The target is a DUF3567 domain-containing protein from Betaproteobacteria, possibly just one domain of it. The binder, a nanobody, meets it at a largely helical site.

Target sequence: MRTIFNSDNYCVVLFPETPQGPAYEIMDKQGRREVFVDGDLAQAFKHKVSALMAEQPGEDEIDQFLAQFDGIMQTKLVFH

Starting nanobody, numbered sequentially rather than by an antibody scheme: QVQLQESGGGLVQAGGSLRLSCAVSGIIVSRNNMYWYRQAPGKQRELVAIILKSGKIFYADSAKGRFTISRDNTKNTVYLQMDNLKPEDTAVYYCNADYGDKNYWGQGTQVTVSS

Modelled complex:
């Protein structure tokens, strides 16, 4: 595992070798909570992070992105 | 070329409903992750809903229980059904897609919810 982002507000850890591919842990330091992201959602997260990093973002921009993604992680799956 | 075009926005009273559409060309909606974002005046753009290529769906807290993302593969179109609208939902709504190593955006459609 490897820390890929660490600010006063968030820490993101990459787990490169899970059976479902790479996974992430997103730690919200201010909220004292964490979310484990794997499978298809981890792939979506990776794509969004890659697009964000191509724009050479500041730390505040990365924090804002993580706050939005963290909020999404707390949403229950919709039953079909 | 990948193109996304939103429609269906407008003025609606609080408690009302709207259905936004995102017509997509250049990629297949059922094979790509699709997103809805919104941006209120003076605020940063925020993620509202996700439909992954697998069919899994996620919502922001502000949308949960009121908004429904869906897709119609025969029309290559993504929808956002918005119910019980509140003045706080007033924003420009953007359709977004991942394709390759880039993100593609529509031009946006204005939603205005009056009290």
């Amino acid at each position: 595992m490897r820390t890929i982002f660490n600010s006063d507000n968030y820490c993101v850890v990459l787990f490169p070798e899970t059976p479902q591919g790479p996974a992430y842990e997103i730690m919200d330091k201010q909220g004292r909570r964490e979310v484990f992201v794997d499978g298809d959602l981890a792939q979506a997260f990776k794509h969004k992070v890659s697009a964000l990093m191509a724009e050479q973002p500041g730390e505040d921009e990365i924090d804002q992105f993580l706050a939005q993604f963290d909020g999404i992680m707390q949403t229950k799956l919709v039953f079909h | 070329q990948v193109q996304l075009q939103e429609s269906g926005g407008g003025l609606v009273q609080a408690g009302g409903s709207l259905r936004l559409s995102c017509a997509v060309s250049g990629i297949i909606v059922s094979r790509n992750n699709m997103y809805w974002y919104r941006q209120a005046p003076g605020k940063q753009r925020e993620l509202v809903a996700i439909i992954l290529k697998s069919g899994k769906i996620f919502y922001a807290d502000s949308a949960k229980g009121r908004f429904t993302i869906s897709r119609d593969n025969t029309k290559n179109t993504v929808y956002l059904q918005m119910d019980n609208l509140k003045p706080e939902d007033t924003a420009v709504y953007y359709c977004n897609a991942d394709y390759g190593d880039k993100n593609y955006w529509g031009q946006g459609t204005q939603v205005t919810v009056s009290s």

Nothing here is measured in a lab: all structures and outcomes are computed. Every mutation is in the binder, and each design is built on and compared with the best so far, the incumbent.

## Design 1

True or false: N32Y+Y35W+S54E weakens predicted binding.

Result: False, it becomes far stronger, and this is the new incumbent. In CDR1, Tyr35 packs only against the target's Lys48, whereas Trp35 also reaches Ala44 and Phe69. Its broader ring plausibly buries more nonpolar surface, though the mutations are not tested separately. Position 32 makes no steady contact either way. In CDR2, Glu54 trades a hydrogen bond to the target's Asp40 for packing against it, despite their like charges.

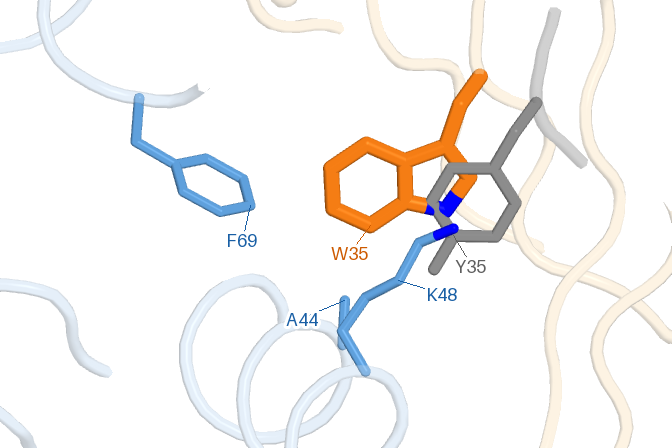
Y35W, with the old side chain gray, the new one orange and the target's Ala44, Lys48 and Phe69 blue. Each close-up shows one of several predicted models, with close polar atoms joined by dashes; a bond that most other predictions lack is treated as absent in the text.

## Design 2

Does W35Y+Y99R+N103D undermine the incumbent's predicted binding?

Result: Yes, it does, so the incumbent stays. Returning to Tyr35 gives up the target's Ala44 and Phe69. In CDR3, Arg99 only grazes the target's His47, where tyrosine packs. Asp103 exchanges packing on the target's Ala51 for a salt bridge with Lys48, apparently too little compensation.

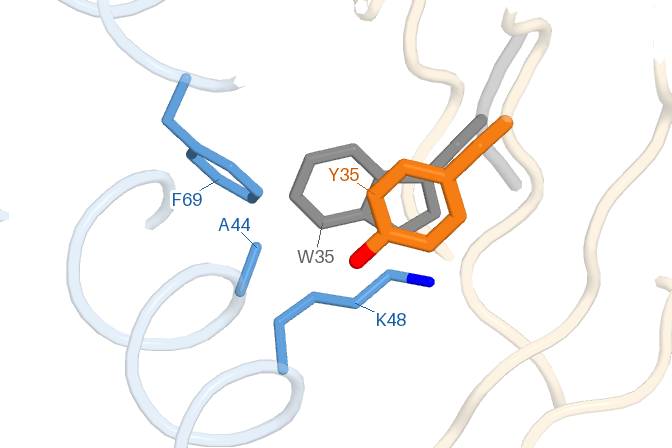
W35Y beside the target's Ala44, Lys48 and Phe69.

## Design 3

Would D101Y+K102R+N103E be expected to raise or lower binding?

Result: Lower it, most likely. In CDR3, Tyr101 packs on the target's Ser50, which aspartate only brushes, and Glu103 leaves Ala51 for a salt bridge to Lys48. Position 102 stays out of steady contact. These seemingly useful contacts do not explain the decline.

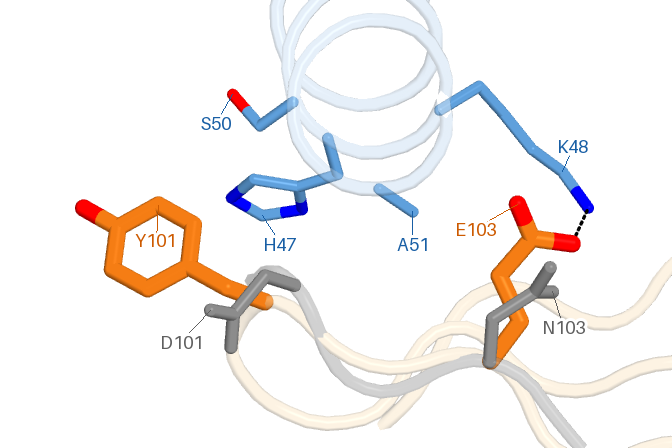
N103E and D101Y near the target's His47, Lys48, Ser50 and Ala51.

## Design 4

True or false: Y99D+G100E makes a weaker binder in the model.

Result: False; predicted binding barely shifts, and the incumbent stays. Asp99 loses most of tyrosine's contact with the target's His47, while Glu100 gains a backbone hydrogen bond to that residue. The two effects may offset each other.

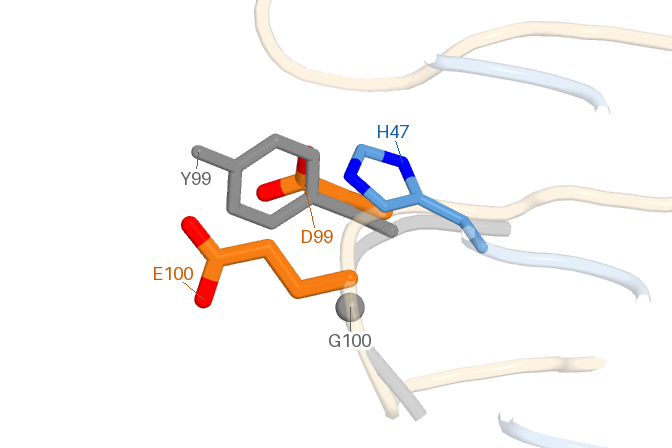
G100E and Y99D around the target's His47.

## Design 5

Does D98R+Y99R undercut the modelled binding?

Result: Yes, severely. In the incumbent, Asp98 lies against the target's Lys48 and Tyr99 against His47. The mutant cannot be placed reliably, so its contacts are unknown, but repulsion between the arginines and Lys48 is a reasonable guess.

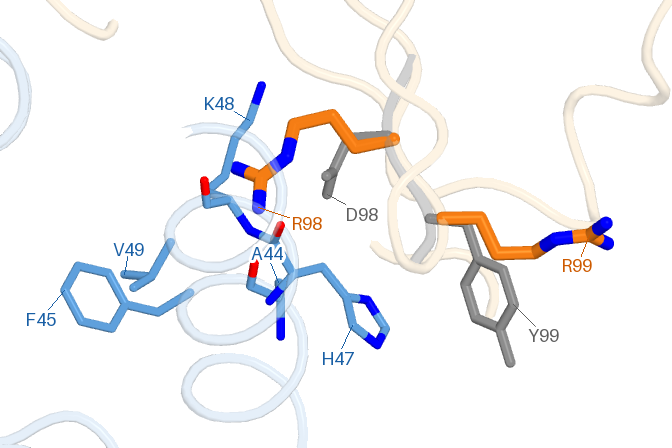
D98R and Y99R laid onto the earlier design's pose, near the target's His47 and Lys48.

## Design 6

Should we expect N33F+F58H+Y59L to raise or lower binding?

Result: Lower it, probably. In CDR1, Phe33 packs on the target's Gln43 and Ala44, where asparagine only skims Ala44 and His47. In CDR2, His58 keeps phenylalanine's contact with the target's Leu41, and position 59 still grazes Ile72. A more polar ring may suit Leu41 poorly, but the contacts reveal no clear culprit.

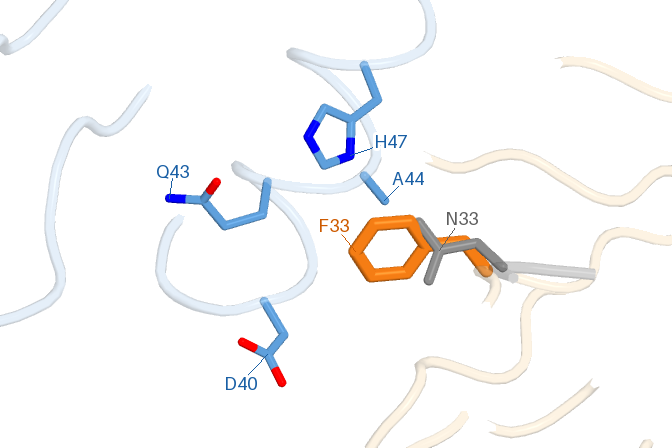
N33F among the target's Asp40, Gln43, Ala44 and His47.

## Design 7

True or false: N33Y+E54H weakens predicted binding.

Result: True, and by a wide margin. Replacing Glu54 removes a like charge beside the target's Asp40, yet no trustworthy pose emerges. Tyr33 might crowd the helix around the target's Ala44, although either mutation could be responsible.

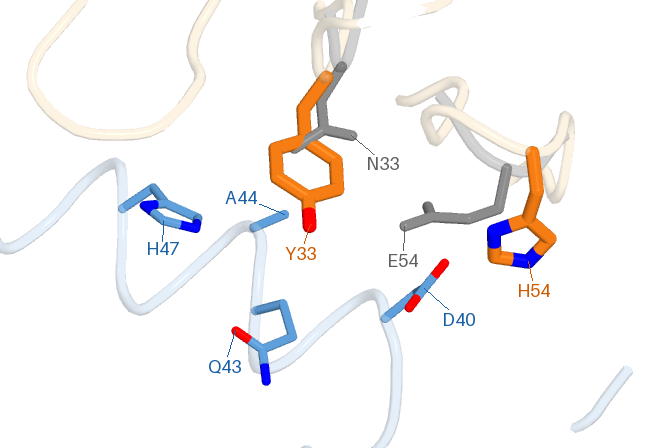
N33Y and E54H near the target's Asp40, Gln43, Ala44 and His47.

## Design 8

Does I50T+D101R erode the incumbent's computed binding?

Result: Yes, it does. In CDR2, Thr50 loses isoleucine's light touch on the target's Leu41, and Arg101 loses aspartate's on Ser50 and Ala51. Framework Tyr37 gains a hydrogen bond to the target's Lys48, while framework Gln44 loses one to Gln64. Even glancing contacts may matter.

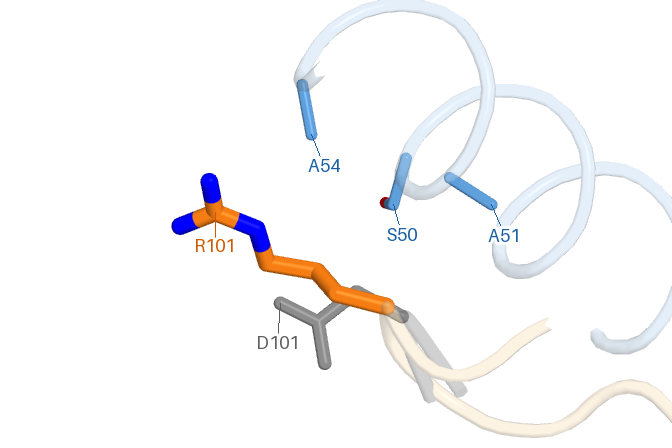
D101R near the target's Ser50, Ala51 and Ala54.

## Design 9

Would Y32N+F58L be expected to raise or lower binding?

Result: Raise it, most likely, making this the incumbent. Phe58 packs on the target's Leu41, but Leu58 contacts both Leu41 and Ile72, and the binder's Leu52 regains Leu41 too. A branched aliphatic chain may fit this hydrophobic patch better than a flat ring. The restored Asn32 makes no steady contact, though an indirect effect is possible.

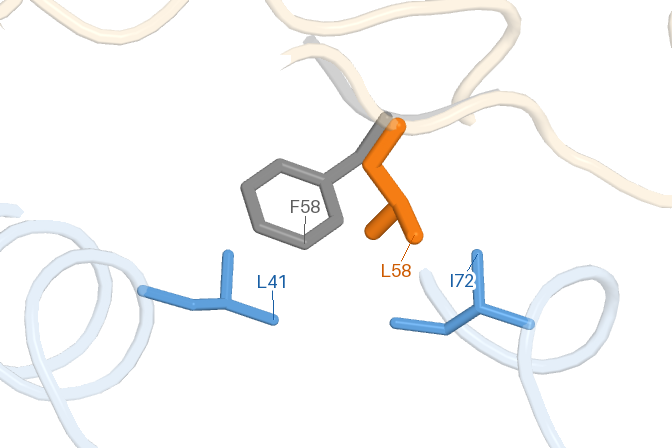
F58L with the target's Leu41 and Ile72.

## Design 10

True or false: L58S+Y59S+A97G gives weaker predicted binding.

Result: True, far weaker, with no dependable pose. Small, polar serines replace Leu58, which packs on the target's Leu41 and Ile72, and Tyr59, which brushes Ile72. That probably leaves the patch uncovered. Ala97 has no steady target contact, but glycine could loosen CDR3.

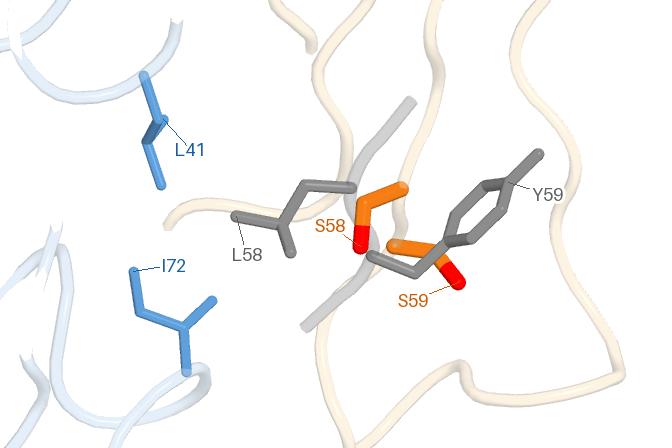
L58S and Y59S laid onto the earlier design's pose, beside the target's Leu41 and Ile72.

## Design 11

Does W35Y+K102R undermine the modelled binding?

Result: Yes, sharply, and the binder's placement becomes uncertain. Lys102 only skims the target's Ala51, and arginine preserves its charge. Losing Trp35's spread over the target's Ala44, Lys48 and Phe69 is the likelier cause, consistent with design 2.

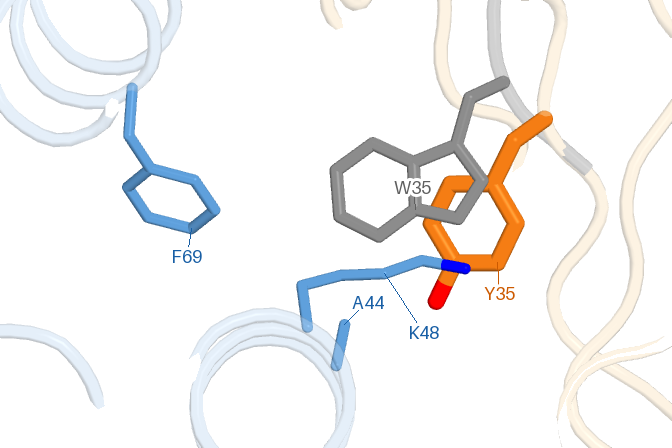
W35Y next to the target's Ala44, Lys48 and Phe69.

## Design 12

Is D98Y+K102M predicted to raise or lower binding?

Result: Lower it, by a lot. Tyr98 packs on the target's His47 and Ala51 instead of Lys48, and Met102 loses lysine's faint contact with Ala51. Aromatic packing seems a poor substitute for a negative charge beside Lys48.

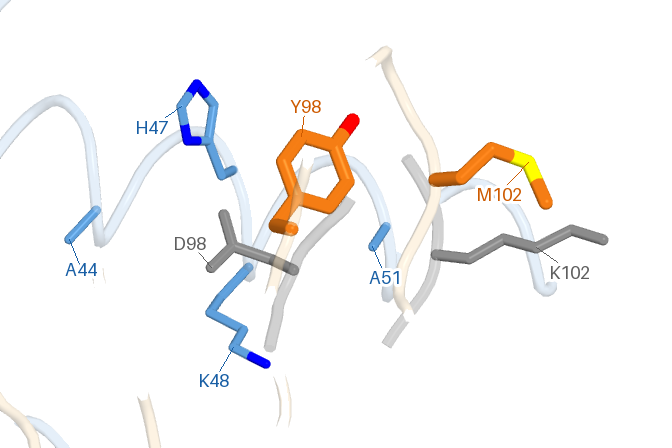
D98Y and K102M near the target's Ala44, His47, Lys48 and Ala51.

## Design 13

True or false: D98N+N103Y weakens computed binding.

Result: True, greatly, and no reliable pose is found. Asn98 keeps roughly aspartate's shape without its charge, while Tyr103 replaces an asparagine that hydrogen-bonds to the target's Lys48. Both mutations plausibly deprive that lysine of partners.

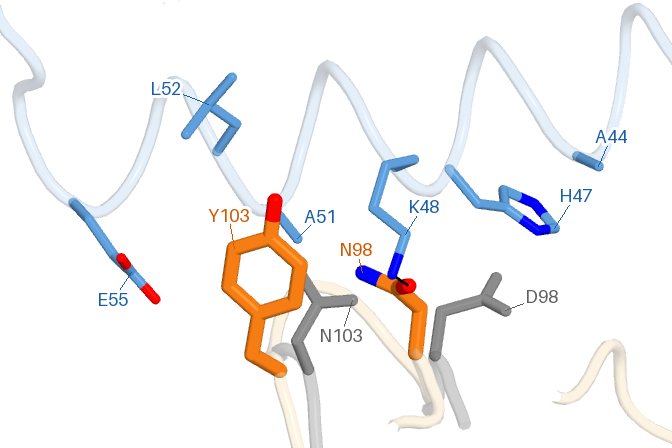
N103Y and D98N around the target's His47, Lys48 and Ala51.

## Design 14

Does N33I+Y59I+A97Y detract from the incumbent's predicted binding?

Result: Yes, it does. Ile33 packs on the target's Asp40 and Ala44, but the binder's Leu52 and Glu54 lose Asp40, and Leu58 loses Leu41. Position 59 still grazes the target's Ile72, and 97 has no steady contact. Despite added framework contacts, bulk at 33 may be displacing CDR2.

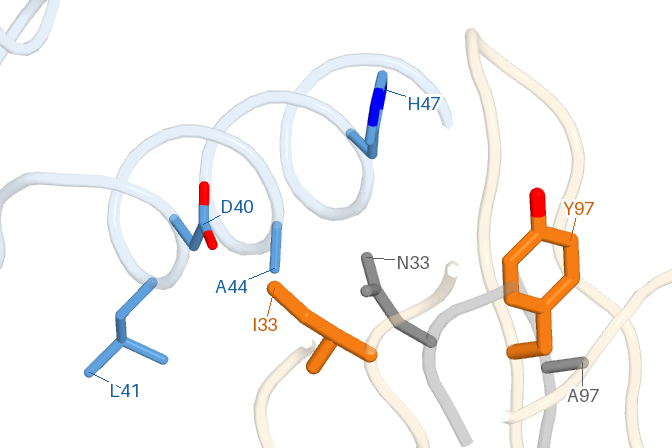
N33I and A97Y, with the target's Asp40, Leu41, Ala44 and His47.

## Design 15

Would N33D+N103E be expected to raise or lower binding?

Result: Raise it, most likely, and this becomes the incumbent. Asp33 settles against the target's Ala44, which asparagine only brushes. Glu103 turns a hydrogen bond with the target's Lys48 into a salt bridge, and the binder's Asp98 now forms one too. Charge pairing is a plausible explanation, but acids at 103 also appear in designs 2 and 3, so the gain may depend on the accompanying residues.

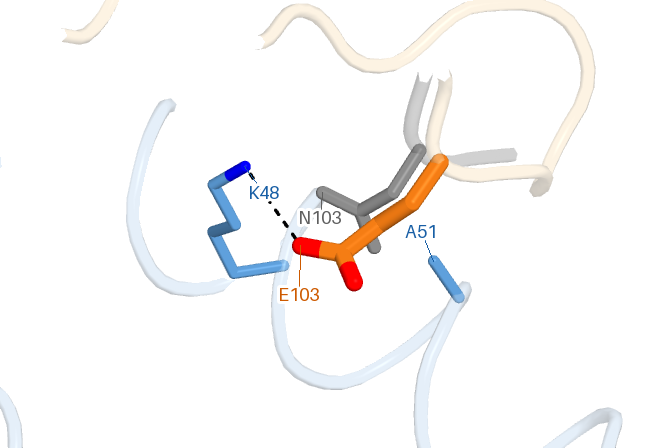
N103E beside the target's Lys48 and Ala51.

## Design 16

True or false: R31S+K56L weakens predicted binding.

Result: False; it hardly changes, and the incumbent stays. Position 31 in CDR1 makes no steady contact either way. In CDR2, Leu56 just reaches the target's Leu41, unlike lysine, while Asp33 loses its packing on Ala44. Both mutated positions appear peripheral.

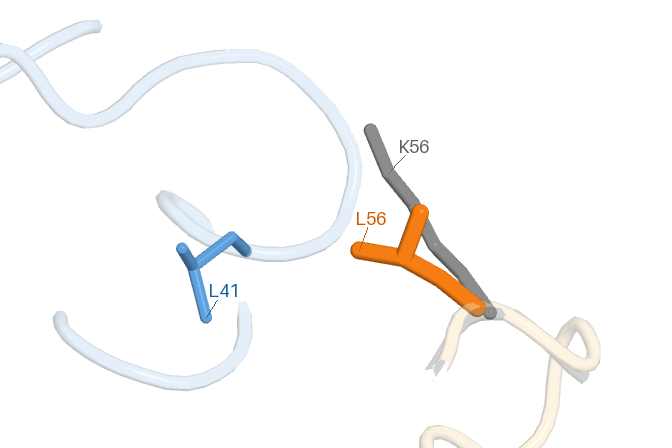
K56L near the target's Leu41.

## What the target wants

The best design overall is design 15, carrying N33D+Y35W+S54E+F58L+N103E. It is predicted to bind far better than the start, with a confidently modelled interface.

Final sequence: QVQLQESGGGLVQAGGSLRLSCAVSGIIVSRNDMWWYRQAPGKQRELVAIILKEGKILYADSAKGRFTISRDNTKNTVYLQMDNLKPEDTAVYYCNADYGDKEYWGQGTQVTVSS

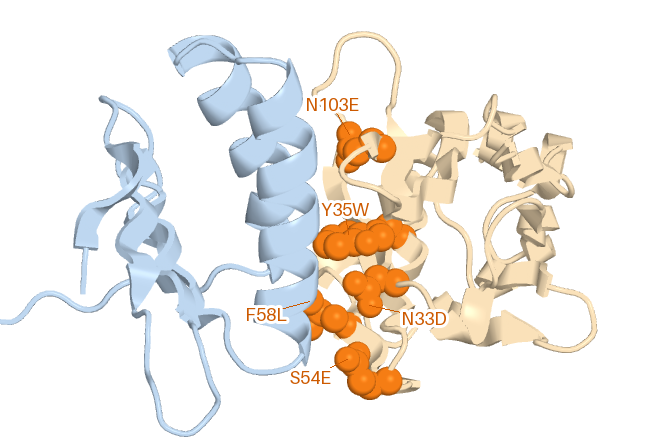
The final complex, target pale blue and binder pale orange, with side chains that differ from the start as orange spheres.

Although no mutation is tested alone, the predictions favor tryptophan at binder position 35, spanning the target's Ala44, Lys48 and Phe69, and leucine at 58, covering Leu41 and Ile72 with help from Leu52 on Leu41. They favor surrounding the target's Lys48 with the binder's acidic Asp98 and Glu103 and hydrogen-bonding Asn96, and placing a compact aspartate at 33 against Ala44. The binder's unmutated framework, including Tyr37, Gln44, Arg45, Leu47 and Asp61, holds the target's stretch from Gln64 to Gly71.

The predictions argue against replacing Asp98, returning to tyrosine at 35, or putting bulky residues at 33 or 101 and polar ones at 58. Extra contacts, even salt bridges, do not by themselves ensure better predicted binding.